# Tuning a nanobody against a Eubacteriales condensation domain-containing protein

Target, a condensation domain-containing protein from Eubacteriales: MLKLWGKLIKHHKIIRDAVLDTALTDDSARTVRAALNDFALALDIARPIWLPKNEADLTRFIVTRFYPDQFMESVDFDWLEIEIIGDDRKKN

Starting nanobody, numbered sequentially rather than by an antibody scheme: QVQLQESGGGLVQPGGSLRLSCAASGDISKFKVMGWYRQSPGKQRELVATILNNGGTSHVYSVKGRFTISRENAKNAWYLQMNSLKPEDTGVYYCHAISFDLESSWGQGTQVTVSS

Co-folded model of the target and the binder:
């Protein structure tokens, strides 16, 4: 299981966040990309467009950000940030 | 058509606790998202917390660490445990659910008043 922390940032403050446990499939980047729909529903936001920089940043830094230009509708936050905060392969 | 009914609201002093319950008329395992929203006087309804069918949770950051959302599939209910209550938590609390086919259901609301 991979534990993911999604945060909505506005004016340098977290305004909403979500924590999801998800099954690790192939790699962490694909796992996070697959979780975007769940984050969108949990945080009550539109699903962001995944760009190559999101995968690269996540792989290098275990965190990735989605900015307003990655959303098909206007958003009232400055970015969505998803961070991997746990990798628990002992869970069933 | 699934119906939702909140209970557990009331008047409480700052620092106190309340537990809200949302009872569904049907099987909640068919909901993708179960949640709580609130509407404070003079403000728009805002998300407080959600729990997904797969167990993921979210909170508005002002309640994180104080409020806990949970569910009980066997009782077709989900809950909001509200600890360390503050006057700014005052409002009407609504339960909300979204089915896997994206149909939305709302409860009628329960008043929570936190007053010294």

All structures and outcomes here are computed predictions, and none has been checked by experiment.

## 1. Val33Ala

The binder's Val33, in CDR1, rests against target Leu41. Will a smaller alanine do?

Predicted binding is weaker, and the model cannot place the variant reliably. Removing two methyl groups may loosen local packing.

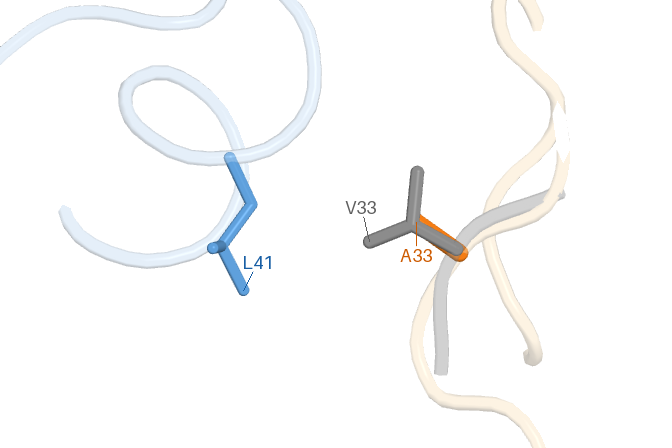
Val33Ala overlaid on the template near target Leu41, with the old side chain gray, the new one orange and the target blue. Here and below, any dashes link polar atoms that lie close in one sampled model; the text counts only contacts that most of the models share.

## 2. Lys32Arg

Neighboring Lys32 also leans on target Leu41. What if it becomes arginine?

The variant underperforms in silico, with no dependable binding mode. The positive charge is preserved, and the contacts offer no clear explanation.

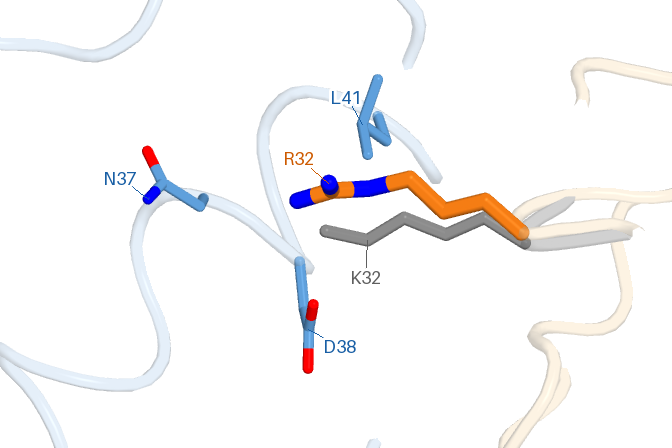
Lys32Arg beside target Asn37, Asp38 and Leu41.

## 3. Thr50Ile, Gly56Trp, Ser58His

In CDR2, Thr50 and Ser58 hydrogen-bond to the backbone of target Ala42, while Gly56 grazes target Val19 and Leu20. Does enlarging all three help?

The predicted effect is negative, and the complex becomes uncertain. Lost hydroxyls or added bulk could be responsible.

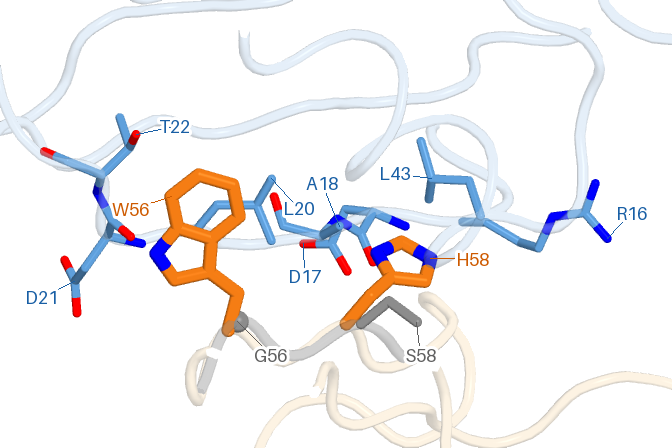
Ser58His and Gly56Trp near target Ala18, Leu20 and Leu43.

## 4. Ser58Tyr

Besides making its hydrogen bond, Ser58 sits against target Ala18 and Ala42. How does tyrosine fare there?

It is predicted to impair binding, and no convincing arrangement emerges. The ring probably needs more room than these alanines leave.

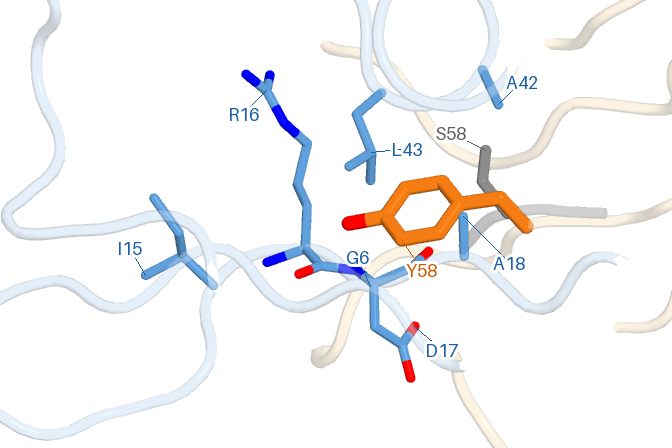
Ser58Tyr among target Arg16, Ala18, Ala42 and Leu43.

## 5. Lys32Arg, Thr57Trp, Ser58Asn

Thr57 pairs backbone to backbone with target Val19. What happens with tryptophan there, plus arginine at the Leu41 contact and asparagine facing the target's two alanines?

By the model, this variant is less likely to bind, and its placement is unclear. Asparagine may crowd position 58, though Lys32Arg alone already sets this template back.

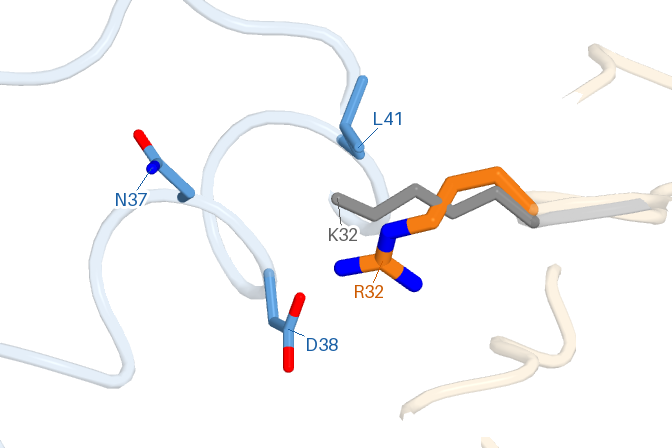
This variant's Lys32Arg near target Asn37, Asp38 and Leu41.

## 6. Lys32Ile, Gly56Pro, Ser58Asp

Lys32 meets target Leu41, Gly56 skims target Val19 and Leu20, and Ser58 bonds to target Ala42. Do isoleucine, proline and aspartate suit these sites?

Predicted binding weakens, leaving no trustworthy contacts. Proline may strain the loop, and aspartate would be costly to bury.

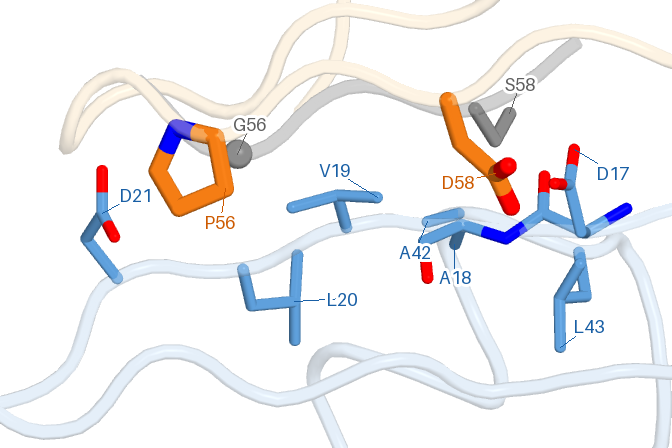
Ser58Asp and Gly56Pro near target Ala18, Val19, Leu20 and Ala42.

## 7. Lys32Arg, Leu52Phe, Thr57Ile

Leu52, in CDR2, lies against Asp38 and Ala42 on the target's helix. What if it becomes phenylalanine while the residues meeting target Leu41 and Val19 change too?

The combination underperforms in silico and has no settled orientation. The ring may fit the helix poorly, but this variant does not isolate it.

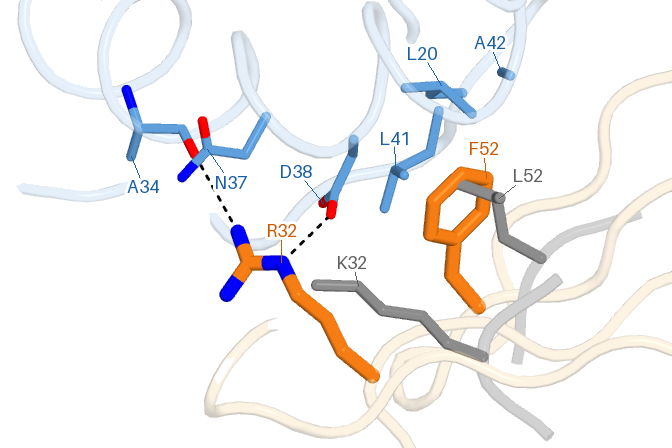
Leu52Phe and Lys32Arg facing target Asp38, Leu41 and Ala42.

## 8. Thr50Tyr

Thr50 hydrogen-bonds to the backbone of target Ala42. Can tyrosine, which also has a hydroxyl, stand in?

The predicted effect is negative, with the interface left in doubt. Tyrosine likely holds its hydroxyl too far out to make the same bond.

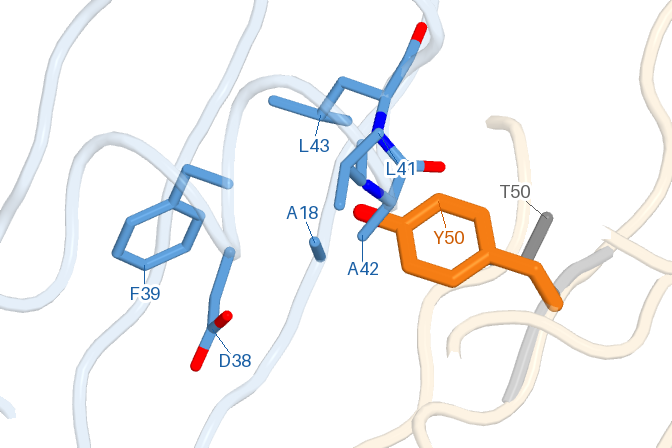
Thr50Tyr near target Leu41, Ala42 and Leu43.

## 9. Lys30Ser, Lys32Arg, Asp101Ser

Lys30 in CDR1 and Asp101 in CDR3 make no lasting target contact, whereas Lys32 touches target Leu41. What do two serines and an arginine bring?

They are predicted to impair binding, and the nanobody finds no definite position. The serines evidently do not offset Lys32Arg on this template.

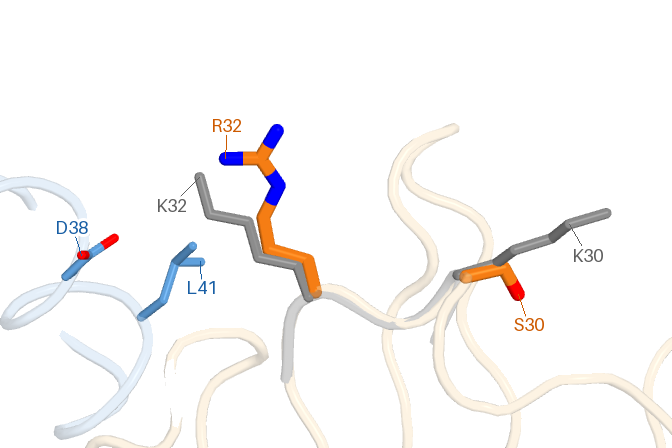
Lys32Arg and Lys30Ser with target Asp38 and Leu41.

## 10. Leu52Phe

How does phenylalanine do on its own, replacing Leu52 against target Asp38 and Ala42?

Predicted binding is weaker, and the new contacts cannot be read reliably. A flat, rigid ring may match this surface less well than a branched aliphatic chain.

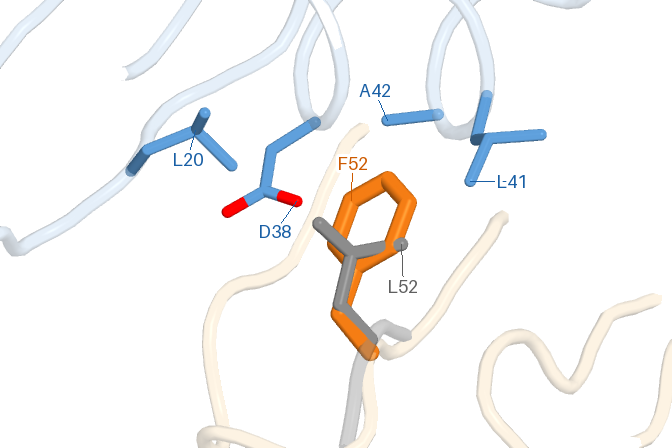
Leu52Phe beside target Leu20, Asp38, Leu41 and Ala42.

## 11. His59Ser

His59, in CDR2, shares a backbone hydrogen bond with target Asp17. Does swapping its side chain for serine matter?

The model finds the variant less likely to bind and cannot settle its geometry. Serine could make the same backbone bond, so that contact does not explain the result.

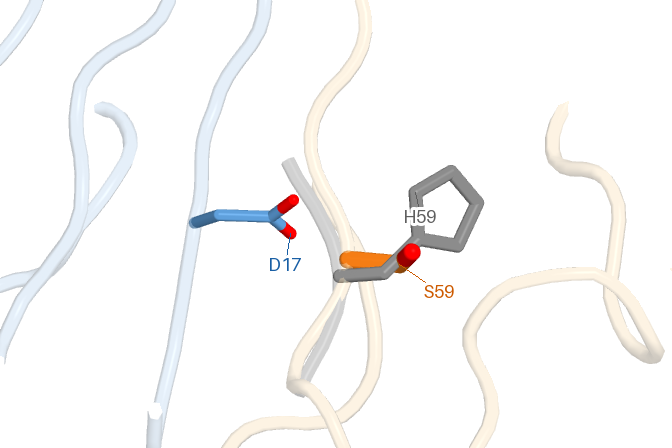
His59Ser next to target Asp17.

## 12. Thr50Ala

What about shrinking Thr50, the hydrogen-bond partner of target Ala42, to alanine?

This underperforms in silico, yielding no credible complex. With both smaller and larger replacements disfavored, a precisely placed hydroxyl seems to matter here.

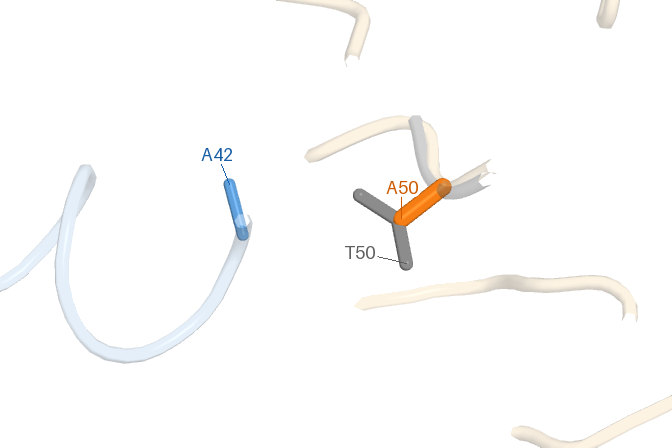
Thr50Ala opposite target Ala42.

## 13. Ser58Thr

Ser58 touches target Ala18 and bonds to target Ala42. How does threonine, which keeps the hydroxyl and adds a methyl, compare?

Its predicted effect is negative, and the fit is uncertain. Even one extra branch may be too much for this space.

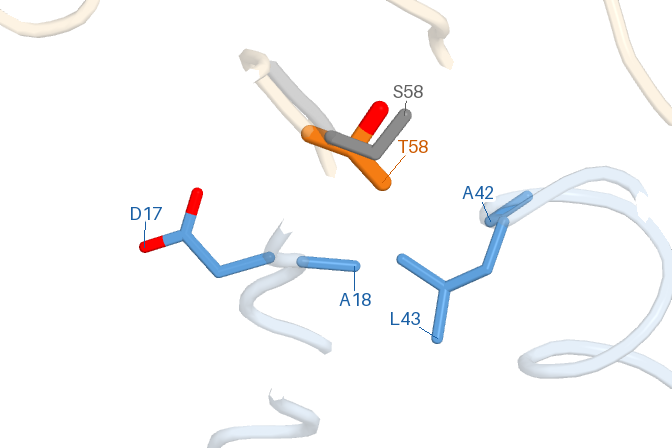
Ser58Thr among target Asp17, Ala18, Ala42 and Leu43.

## 14. Lys32Ile, Ser58Phe, His59Lys

Lys32 contacts target Leu41, Ser58 the target's alanine pair, and His59 target Asp17. What comes of two hydrophobic replacements and a lysine near that aspartate?

Binding is predicted to suffer, and no firm interface appears. Crowding by phenylalanine is plausible, although the mutations cannot be separated.

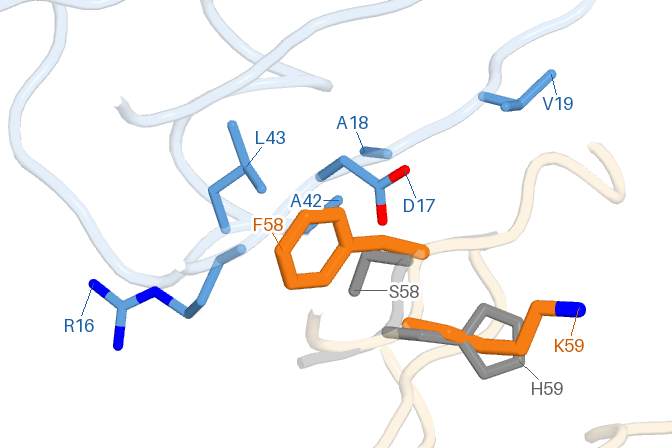
Ser58Phe and His59Lys near target Asp17, Ala18 and Ala42.

## 15. Leu52Val, Gly56Asn, Thr57Ile

Leu52 rests on the target's helix, while Gly56 and Thr57 run along its strand at Val19. Can this stretch take valine, asparagine and isoleucine?

Predicted binding drops, and the binding mode is unresolved. Valine may fall short of the helix, or the loop may need glycine's flexibility.

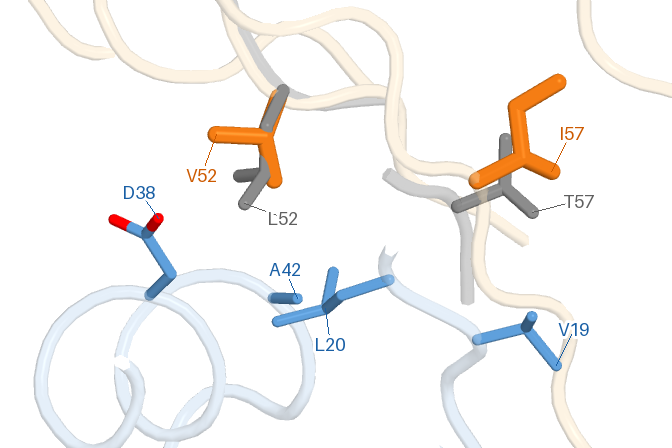
Leu52Val and Thr57Ile with target Val19, Leu20, Asp38 and Ala42.

## 16. Leu52His

Leu52 touches both acidic Asp38 and nonpolar Ala42 on the target. Would histidine suit that mixed surface?

The variant is less likely to bind, by the model, which gives it no assured placement. As with phenylalanine, a ring may not reproduce leucine's packing.

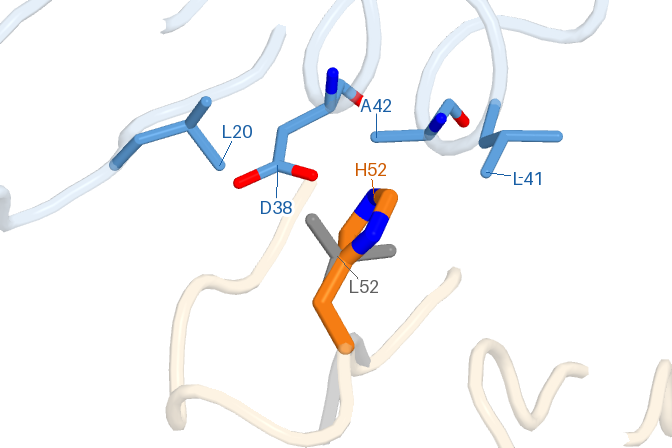
Leu52His beside target Leu20, Asp38, Leu41 and Ala42.

## 17. Ser58Ala

Ser58 lies against target Ala18 and Ala42 and hydrogen-bonds to the latter's backbone. What happens when alanine removes its hydroxyl?

Predicted binding is far stronger, and this variant becomes the template. Ala58 loses the hydrogen bond but still nestles against both alanines. The site appears tight and nonpolar, so the bond may not have repaid the cost of stripping water from a hydroxyl. Limited room would also explain why threonine and tyrosine fare poorly.

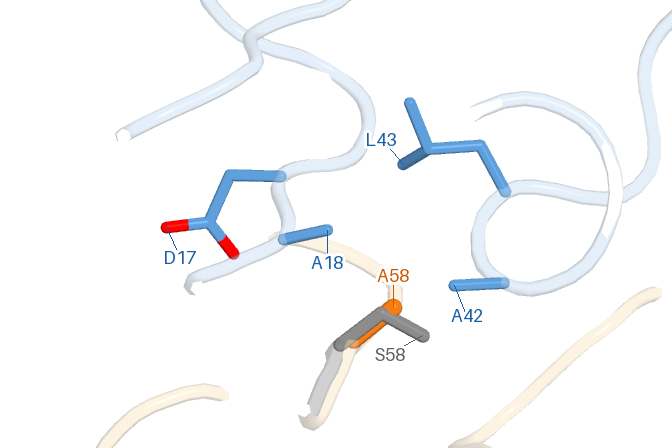
Ser58Ala among target Asp17, Ala18, Ala42 and Leu43.

## 18. Lys32Arg, Asn54Gly, Leu102Gly

In the new template, Lys32 touches target Leu41 and forms a salt bridge with target Asp38. Asn54 in CDR2 hydrogen-bonds to that same aspartate, and Leu102 in CDR3 has no regular target partner. How do an arginine and two glycines fare?

The variant outperforms the template in silico, so all three mutations are carried forward with Ala58. Arg32 keeps the Leu41 contact without the salt bridge, and neither glycine engages the target steadily. Elsewhere, framework Leu47 gains contact with target Arg16, while Val33 parts from target Leu41.

These contacts do not readily explain the gain. Glycine may let a loop relax, but no single mutation can be credited. Lys32Arg, unfavorable alone in the starting design, could be helpful here or merely tolerated.

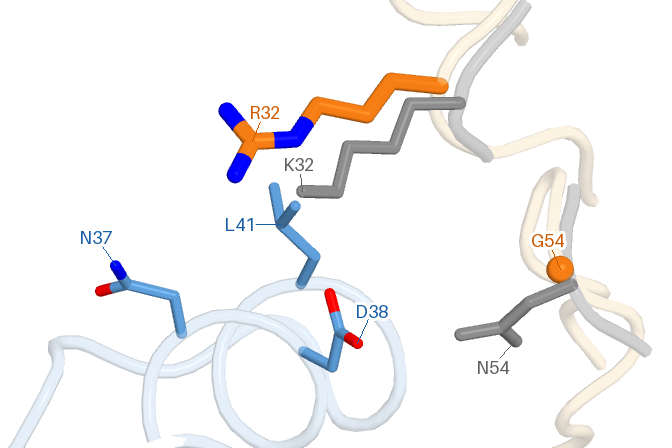
Lys32Arg and Asn54Gly near target Asn37, Asp38 and Leu41.

## 19. Leu52His, Gly56Phe, Thr57Tyr

Leu52 still meets target Asp38 and Ala42, Gly56 brushes target Val19 and Leu20, and Thr57 pairs with the Val19 backbone. What if all three carry rings?

Predicted binding is much weaker, so the template stays. The model no longer arrives at a reliable complex, perhaps because the rings disturb the fit of CDR2 against both helix and strand.

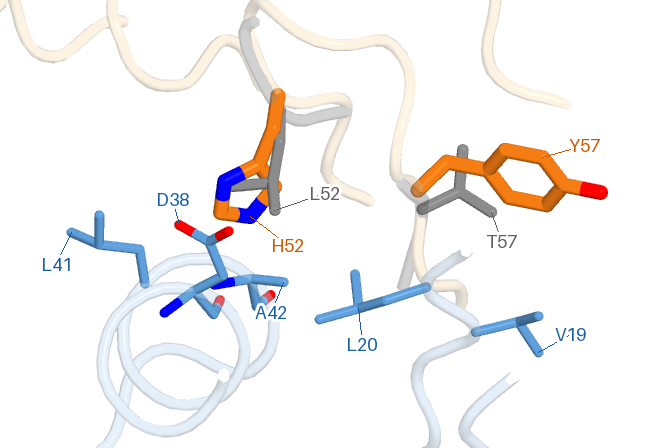
Leu52His and Thr57Tyr with target Val19, Leu20, Asp38 and Ala42.

## What this target wants from a binder

The best design carries Lys32Arg, Asn54Gly, Ser58Ala and Leu102Gly. Its interface is modelled with confidence, and its predicted binding is far stronger than the starting nanobody's.

Final sequence: QVQLQESGGGLVQPGGSLRLSCAASGDISKFRVMGWYRQSPGKQRELVATILNGGGTAHVYSVKGRFTISRENAKNAWYLQMNSLKPEDTGVYYCHAISFDGESSWGQGTQVTVSS

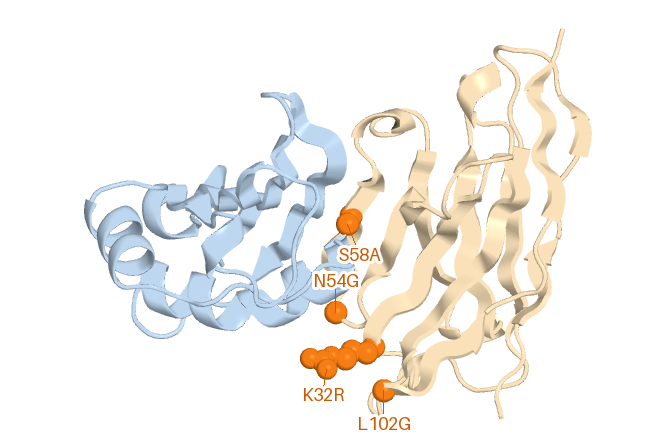
The final complex, with the target pale blue, the binder pale orange and the mutated side chains as orange spheres.

The predictions favor a binder that pairs with the target's strand. Binder Thr57, His59 and Tyr61 make backbone hydrogen bonds to target Val19, Asp17 and Ile15, respectively. Framework side chains reinforce this pairing: aromatic Tyr61 covers target Ile14, Ile15 and Asp17, nonpolar Val60 and Leu47 meet target Arg16, and positive Lys64 forms a salt bridge with target Asp17.

Around the target's Ala42, the model prefers a hydroxyl-bearing threonine at binder position 50, an aliphatic leucine at 52 and, most clearly, a tiny nonpolar alanine at 58. Binder Arg32 and Leu47 rest on target Leu41 and Leu43, respectively, and binder Tyr37 hydrogen-bonds to target Asp44. The framework contacts are untested by mutation, while polar bonds to target Asp38 appear dispensable.

The predictions disfavor larger residues at 58, rings at 52, replacing Thr50, and trimming His59 or Val33, at least in the backgrounds tried. Changes at 56 and 57 appear only in unfavorable combinations, so their individual effects remain unknown.